How does a nanobody grip a surface that is part oily, part charged and part bare backbone? This site on a Roadblock/LAMTOR2 domain-containing protein from Nitrososphaera sp. combines aromatic side chains on a sheet with an arginine-bearing loop that leads into a helix. Covering the oily parts is generally favorable, but polar groups buried along the way need partners to replace the water they lose.

The target sequence is: MAGKNGLCEKIGEMRNVQAVFLVHDGSIVQWKARRGVRTPSPEQMDNVVVQRHMILALARAHEGFLGKFHYNLSRYDDSDILLFDTPAGKKSMLMVMVKKPYELDGLLHEIRGALRDY

The starting nanobody is: QVQLQESGGGLVQAGGSLRLSCAASGRTNNIAAMAWFRQTPGKEREFVAAIEWFTGKTLYADSVKGRLTISRGNAKNTVSLQMNVLKPDDTAVYYCAAKEDQDDDAYDYWGQGTQVTVSS

Predicted structure:
């Protein structure tokens, strides 16, 4: 258990989770994807990381009148992308791809639990 | 189904350099890692180097550390093996390999190989 098996390993085993990426300072430092899941190329993923960090920055800018930000959900035909802050700070981000249908509140509870233990 | 095609092999004098390339095609959007192996006649296939797909983390066999460098290539779904300060002992067929599962030790897909021959 030396590597804590990693946050992404734990989250990647959750029901309906297809892929998960942990980002620190613009770089993917851990990831897990189910066999056969489509993922962007590494170059395309670099762009995705920048774009998703922009979503988080905008959300935090709204906290002054909307209250504390918790997560972002981007919904697509077959999947959702969930986006979280991590305890490591503003330069850290967790991206989770989830195949629909699923129970959102239950999954959020599990992911936030894993993040607390991280 | 992933197909792998190696290129860049050839004949080179000791001390020289070669750059091998491997292009992946087919269902390439679930690759977890790519690697290079090599084999000389009568011996078992030997691990050379690997690179994890998204993190870029690398692993090298001790025998090649400092001389061979695996990196992502400039073209999509391509990896390269830069081979410097080549020795006759580096003579082998070099195989590109790819795996889909981060947790498995085994590689799922293999290229046909490219010959590297280092003359003294």
């Amino acid at each position: 258990m030396a590597g804590k098996n990693g946050l992404c390993e734990k989250i990647g085993e959750m029901r309906n989770v297809q892929a998960v990426f942990l980002v620190h300072d613009g770089s993917i430092v851990q990831w897990k994807a189910r066999r056969g899941v489509r993922t962007p190329s590494p170059e395309q993923m670099d762009n995705v990381v920048v774009q998703r960090h922009m979503i988080l920055a905008l959300a935090r800018a709204h906290e002054g009148f909307l209250g504390k930000f918790h997560y972002n959900l981007s919904r697509y035909d077959d999947s959702d992308i969930l986006l979280f802050d991590t305890p490591a700070g503003k330069k850290s981000m967790l991206m989770v791809m989830v195949k629909k249908p699923y129970e959102l509140d239950g999954l959020l509870h599990e992911i936030r639990g894993a993040l607390r233990d991280y | 189904q992933v197909q792998l095609q190696e290129s860049g092999g050839g004949l080179v004098q000791a001390g020289g350099s070669l750059r091998l390339s491997c292009a992946a095609s087919g269902r390439t959007n679930n690759i977890a890692a790519m690697a290079w192996f090599r084999q000389t006649p009568g011996k078992e296939r030997e691990f050379v180097a690997a690179i994890e797909w998204f993190t870029g983390k690398t692993l090298y066999a001790d025998s090649v550390k400092g001389r061979l460098t695996i990196s992502r290539g400039n073209a999509k779904n391509t990896v390269s093996l830069q081979m410097n300060v080549l020795k006759p002992d580096d003579t082998a067929v070099y195989y590109c390999a790819a795996k889909e599962d981060q947790d498995d030790d085994a590689y799922d897909y293999w290229g046909q190989g490219t010959q590297v021959t280092v003359s003294s």

All structures and effects here come from a prediction model, and real binding may differ. Residues are numbered sequentially along each chain, without an antibody numbering scheme. Every swap is made in the binder, on the best design so far, called the template.

## What does a ring do at position 29?

Asn29Tyr in CDR1 comes with Asp101Asn in CDR3. Asn29 rests against target Arg38 and makes backbone hydrogen bonds with target Thr39, while Asp101 only grazes target Arg35. Predicted affinity holds level, and the template stays. Tyr29 adds a hydrogen bond to Arg38 and Asn101 settles against Arg35, with no net benefit.

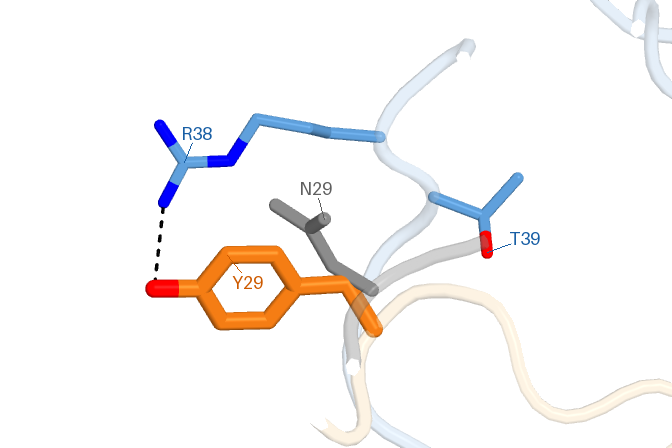
Asn29Tyr beside target Arg38 and Thr39, with the old side chain gray, the new one orange and target residues blue. The close-ups each come from a single predicted structure, whose polar contacts are dashed; the text follows the consensus of the predictions, so the two can differ.

## Can leucine stand in for phenylalanine?

Phe54Leu changes a CDR2 residue nestled among target Phe21, Ile28, Trp31, Thr39, Pro40, Pro42 and Met45. Predicted affinity falls. Leucine reaches only Phe21, Trp31 and Pro42. It is just as oily, so the likely problem is shape: it covers less of this patch than a broad, flat ring.

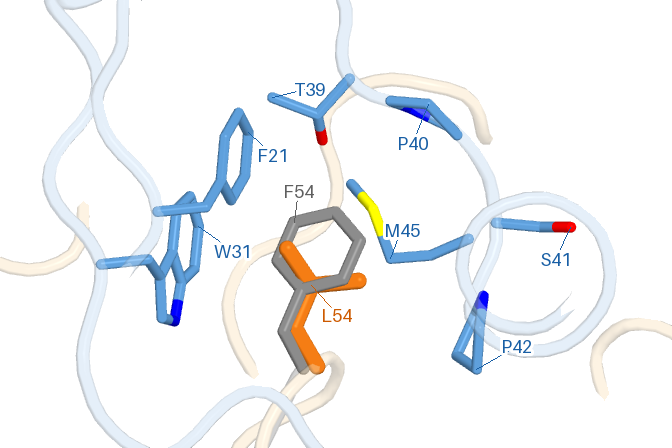
Phe54Leu with target Phe21, Trp31, Pro42, Met45 and their neighbors.

## What if two polar side chains get shorter?

This design pairs Asn30Ser in CDR1 with Glu52Asp in CDR2. Asn30 touches target Gly36, and Glu52 lies against target Trp31. Computed binding goes up, and the design becomes the template.

Ser30 keeps its contact, while Asp52 adds a hydrogen bond to Trp31, perhaps because the shorter acid sits better beside the ring's NH. Either swap could be responsible. Binder Lys57 also bonds to the backbone of target Val29, but it does so in both earlier designs without an overall gain.

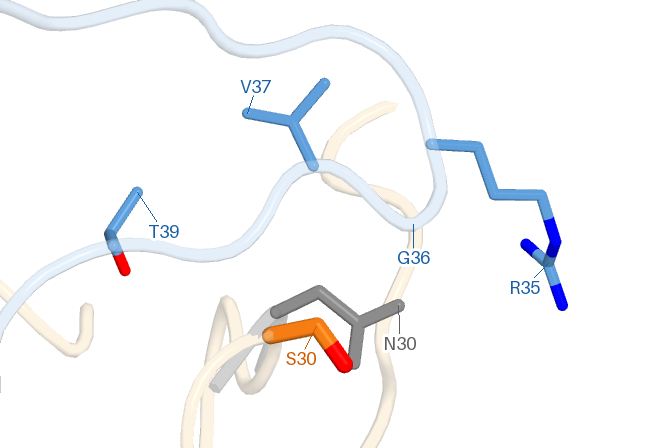
Asn30Ser beside target Arg35, Gly36, Val37 and Thr39.

## How do isoleucine at 29 and tyrosine at 56 combine?

Asn29Ile removes the amide beside target Arg38 and Thr39, and Gly56Tyr adds a ring at a CDR2 position with no steady contact. Predicted affinity is about the same, so neither is kept. Tyr56 reaches target Pro42 and binder Thr28 meets Arg38, but Ile29 has no lasting partner and binder Asp108 loses its salt bridge to target Arg35. Gains and losses may cancel.

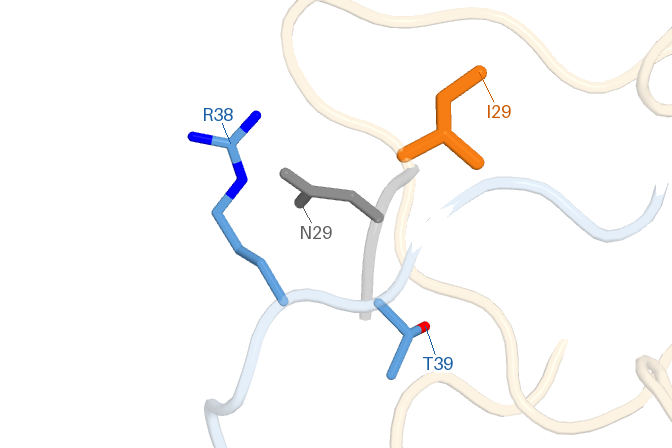
Asn29Ile near target Arg38 and Thr39.

## What does proline do in CDR3?

Gln102Pro arrives with Ser30Asn, which restores the original residue beside target Gly36. Gln102 lies against target Trp31 and Lys32 and hydrogen-bonds to the backbone of target Trp31 and Ala33. By the model, this design is far less likely to bind, and no reliable pose emerges. Proline cannot donate hydrogen bonds and restricts the loop, which makes it a plausible cause, though the swaps are not separated.

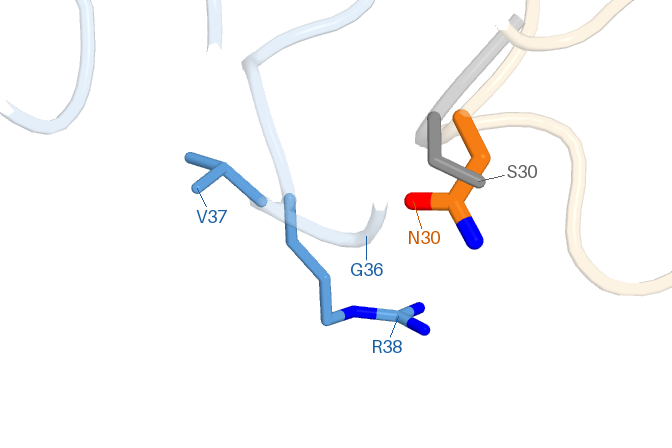
Ser30Asn beside target Gly36, Val37 and Arg38.

## What happens with small residues at 29 and 54?

Asn29Gly strips the side chain beside target Arg38, and Phe54Ser removes the ring from the patch around target Phe21 and Trp31. Predicted affinity decreases sharply, and the model cannot place the binder with confidence. Serine would leave that oily patch poorly covered, consistent with the leucine result, while glycine may also loosen CDR1.

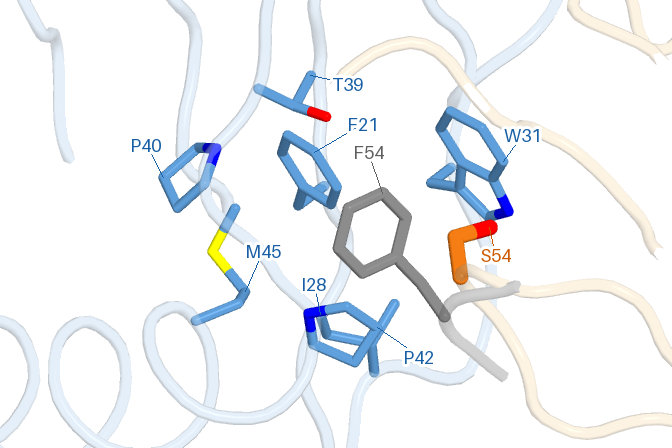
Phe54Ser, laid onto the earlier design's pose, with target Phe21, Ile28, Trp31, Pro42 and Met45.

## How much room is there at position 32?

Ala32Ile enlarges a CDR1 residue whose methyl group touches target Trp31. Computed binding goes down steeply. Ile32 still meets Trp31, but binder Asp104 loses its salt bridge to target Arg35. The branched side chain may be too bulky here, nudging neighboring loops out of position.

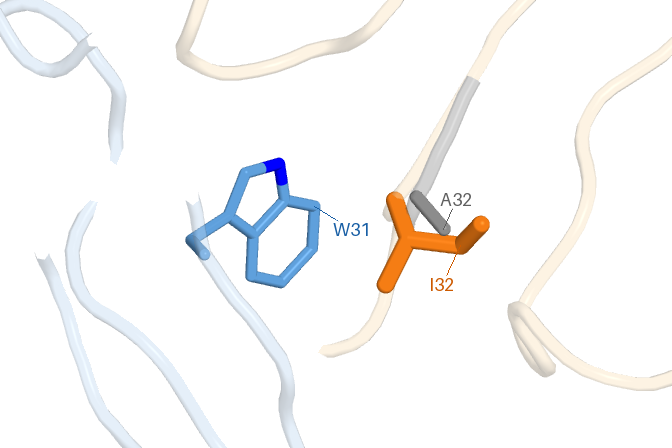
Ala32Ile against target Trp31.

## Do aromatic rings suit CDR3?

Gln102Phe replaces the amide that bonds to the target's strand at Trp31 and Ala33. Asp103Tyr removes an acid that pairs with target Lys32 but also sits near the like charge of target Glu9. Predicted affinity falls a long way, with no trustworthy pose. Any relief from repulsion is probably outweighed by losing the hydrogen bonds, the salt bridge or both.

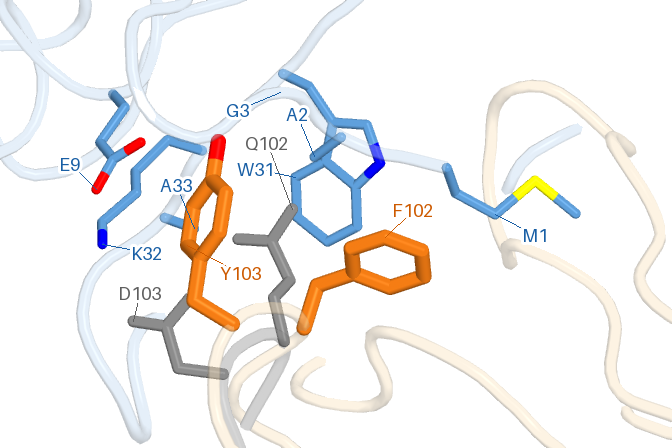
Gln102Phe and Asp103Tyr with target Glu9, Trp31, Lys32 and Ala33.

## Is one aromatic like another at position 53?

Trp53Tyr changes the CDR2 ring that lies against target Pro42. The design is less likely to bind, by the model. Tyrosine touches the same proline, so the contacts do not explain the loss, though tryptophan's larger face may cover it better.

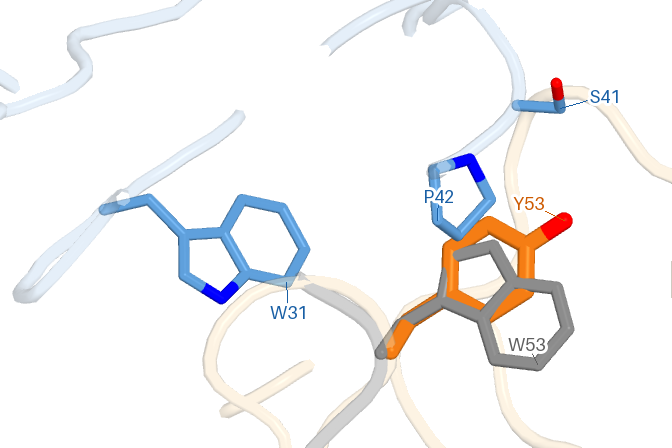
Trp53Tyr near target Trp31, Ser41 and Pro42.

## What does isoleucine at 29 do alone?

Asn29Ile returns without a partner, again replacing the residue that touches target Arg38 and bonds to target Thr39. Predicted affinity rises, and this becomes the template.

Ile29 keeps a backbone hydrogen bond with Thr39, and its neighbors join in. Binder Thr28 meets Arg38, Ser30 bonds to the backbone of target Val37, and binder Ile31 bonds to Thr39 through its own backbone. Asp108 again loses its salt bridge. Isoleucine seems to act by shaping CDR1 to fit the target's loop, a benefit that Gly56Tyr apparently cancels in the earlier pairing.

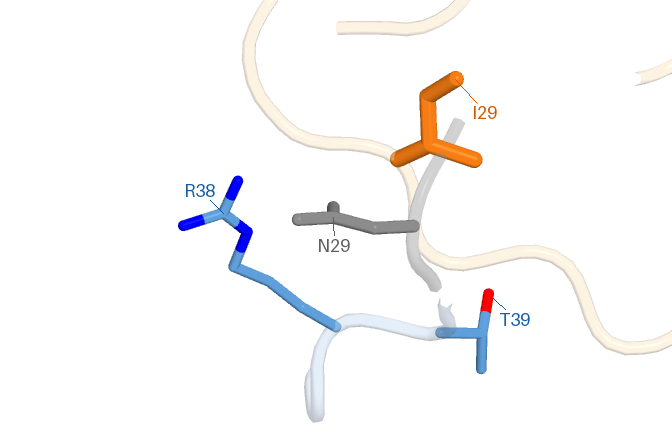
Asn29Ile beside target Arg38 and Thr39.

## How does tyrosine at 29 fare in this setting?

Ile29Tyr changes the residue whose backbone pairs with target Thr39. Computed binding drops a great deal, and the pose becomes uncertain. Tyrosine was tolerated earlier, but in a different sequence and against a template that lacked isoleucine. Its effect may depend on the surrounding residues, and without a dependable pose the cause remains open.

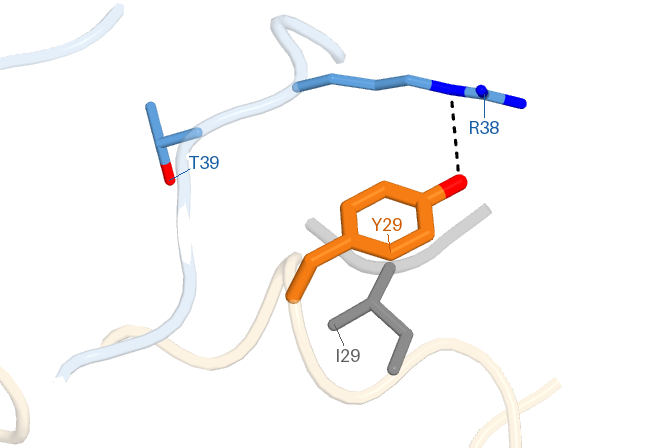
Ile29Tyr near target Arg38 and Thr39.

## Does size matter at position 28?

Thr28Phe puts a ring on the CDR1 residue touching target Arg38. Predicted affinity is essentially unchanged, and threonine stays. Phe28 meets the same arginine. Rings can stack well on arginine, but this one earns no evident advantage.

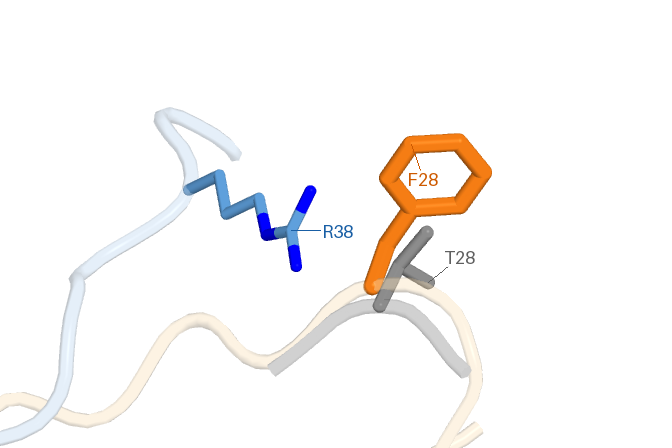
Thr28Phe beside target Arg38.

## What about valine at 29 with glycine at 103?

Ile29Val trims the residue paired with target Thr39, while Asp103Gly removes the acid between target Lys32 and Glu9. The model rates this design much less likely to bind. Val29 only brushes target Val37, Gly103 has no steady partner, and binder Thr28 and Ile31 lose their holds. Asp108 regains target Arg35, but CDR1 and CDR3 both give up contacts, so either swap could drive the loss.

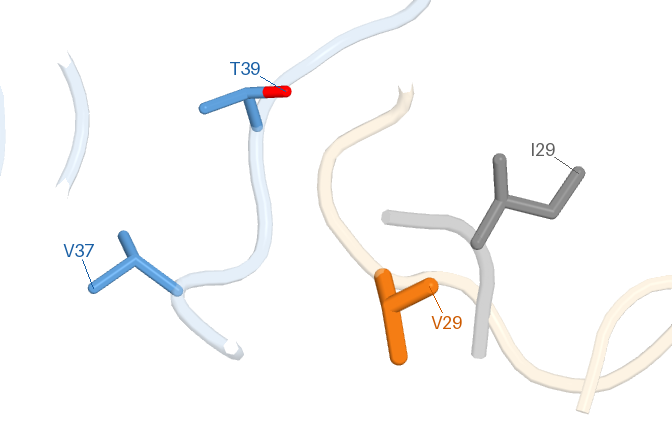
Ile29Val near target Val37 and Thr39.

## How does a longer acid pair with leucine at 54?

Asp103Glu lengthens the acid near target Lys32 and Glu9, and Phe54Leu again replaces the ring in the oily patch. Predicted affinity decreases greatly. Glu103 keeps the salt bridge and avoids Glu9, but Leu54 misses target Ile28 and Pro40, and CDR1 rearranges, losing the bonds from Ile29 and Ile31 to target Thr39. Leucine already lowers predicted binding alone, so glutamate's own effect is unclear.

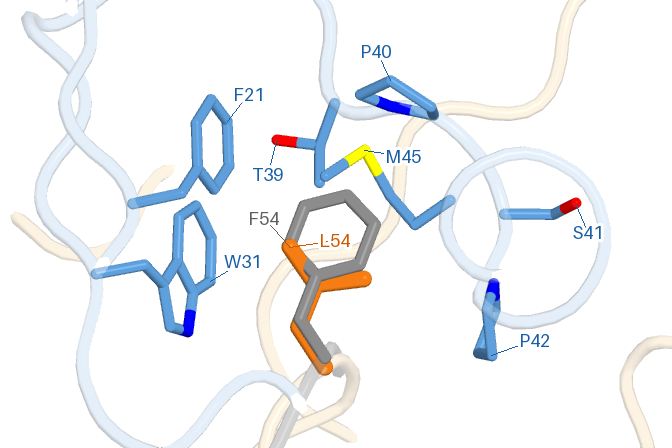
Phe54Leu among target Phe21, Trp31, Thr39, Pro40, Pro42 and Met45.

## Can a ring partner the target's tryptophan?

Asp52Tyr replaces the small acid that touches and hydrogen-bonds to target Trp31. Computed binding goes down heavily, and no convincing pose is found. Both glutamate and aspartate can occupy this position, so tyrosine's bulk or its lack of a carboxylate is the likely trouble.

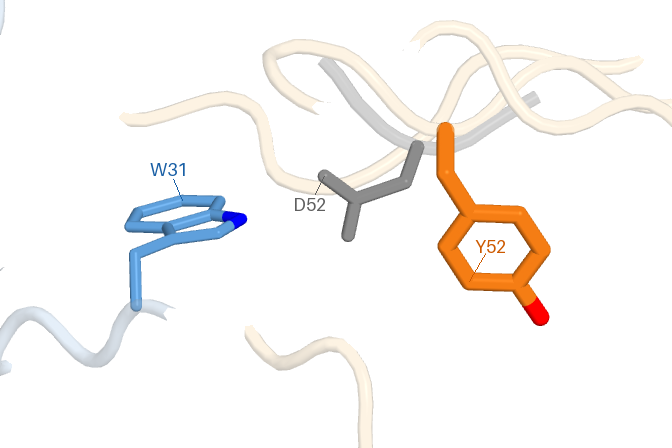
Asp52Tyr beside target Trp31.

## Arginine or lysine at position 27?

Arg27Lys changes a CDR1 residue with no steady target contact. Predicted affinity stays about where it was, and arginine is retained. Lysine keeps the charge and likewise finds no partner, so the interface probably sees little difference.

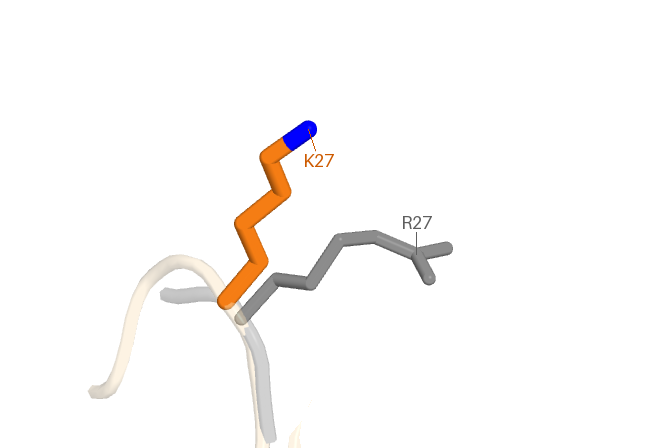
Arg27Lys, with no target residue close enough to be drawn.

## Does the charge at position 100 count?

Glu100Gln neutralizes a CDR3 acid that pairs with target Arg35 in the starting design but only skims target Gly36 in the template. Computed binding holds steady, so the swap is not adopted. Glutamine skims the same glycine, and there is apparently no salt bridge left to lose.

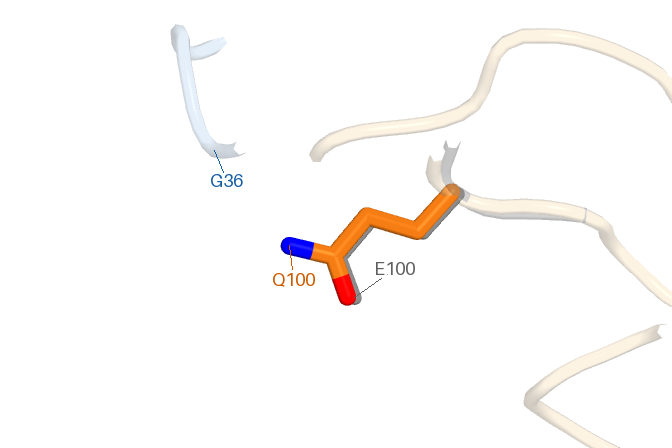
Glu100Gln near target Gly36.

## What do phenylalanine at 29 and lysine at 102 bring?

Ile29Phe changes the residue paired with target Thr39, and Gln102Lys replaces the amide bonded to the backbone of target Trp31 and Ala33. Predicted affinity falls steeply. Phe29 reaches target Arg38 and still bonds to Thr39, but binder Thr28, Ser30 and Ile31 all lose contacts. Lys102 holds Trp31 and lets go of Ala33, perhaps because lysine only donates hydrogen bonds, whereas glutamine also accepts them. Both swaps may contribute.

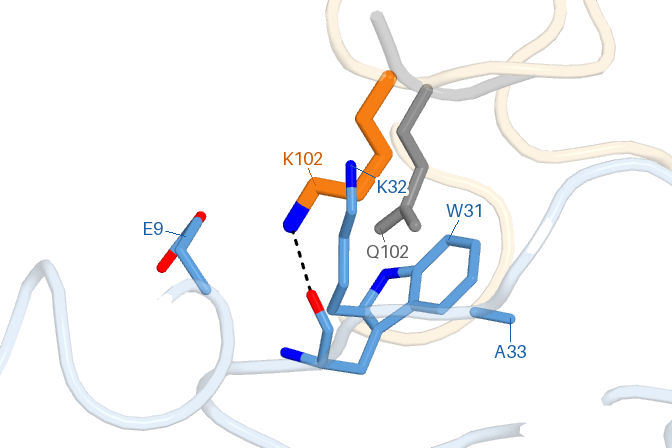
Gln102Lys with target Glu9, Trp31, Lys32 and Ala33.

## Serine or asparagine at position 30?

Ser30Asn is now made alone. Serine touches target Gly36 and bonds to the backbone of target Val37. Predicted affinity decreases, so serine stays.

Asn30 bonds to the backbone of target Gly36, Arg38 and Thr39. However, binder Ile29 and Ile31 lose their bonds to Thr39, and Trp53 loses one to the backbone of target Pro40. The longer side chain seems to gain its partners at its neighbors' expense, which suggests that serine contributes to the earlier paired improvement.

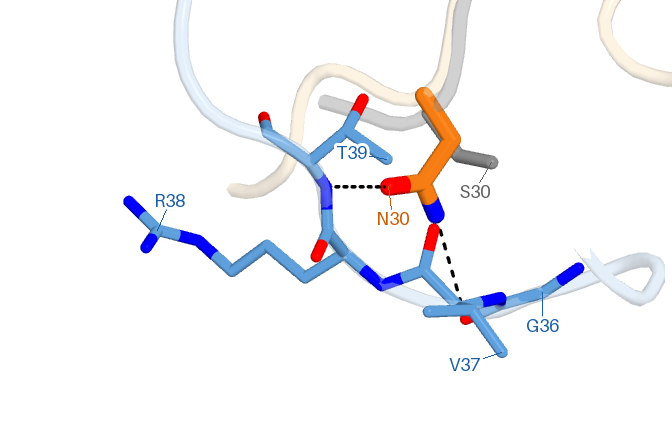
Ser30Asn with target Gly36, Val37, Arg38 and Thr39.

## What this target wants

The best design carries Asn29Ile, Asn30Ser and Glu52Asp. Its predicted affinity is far above that of the starting nanobody, and the model is confident in its interface.

Its sequence is: QVQLQESGGGLVQAGGSLRLSCAASGRTISIAAMAWFRQTPGKEREFVAAIDWFTGKTLYADSVKGRLTISRGNAKNTVSLQMNVLKPDDTAVYYCAAKEDQDDDAYDYWGQGTQVTVSS

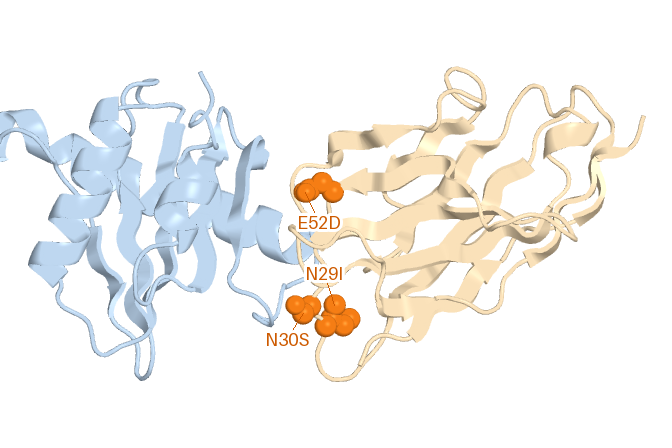
The final complex, with the target pale blue, the binder pale orange and the side chains that differ from the start as orange spheres.

In CDR2, the predictions favor Phe54 spread across the oily patch and Trp53 against target Pro42. They also favor compact neighbors for target Trp31: an acid at binder position 52 for hydrogen bonding, and alanine at 32.

In CDR1, they favor Ile29 and Ser30, which appear to align the binder's backbone with the target loop around Thr39. In CDR3, they support keeping Gln102 on the target's strand and acids facing target Lys32 and Arg35, although positions 102 and 103 are only changed alongside other swaps. Binder positions 27, 28 and 100 tolerate the replacements tried.

The predictions argue against shrinking the rings at 53 and 54, adding bulk at 32 or 52, and putting an aromatic in place of Ile29. They also argue against judging a swap by its own new hydrogen bonds, since these can come at the cost of the fit of a whole loop.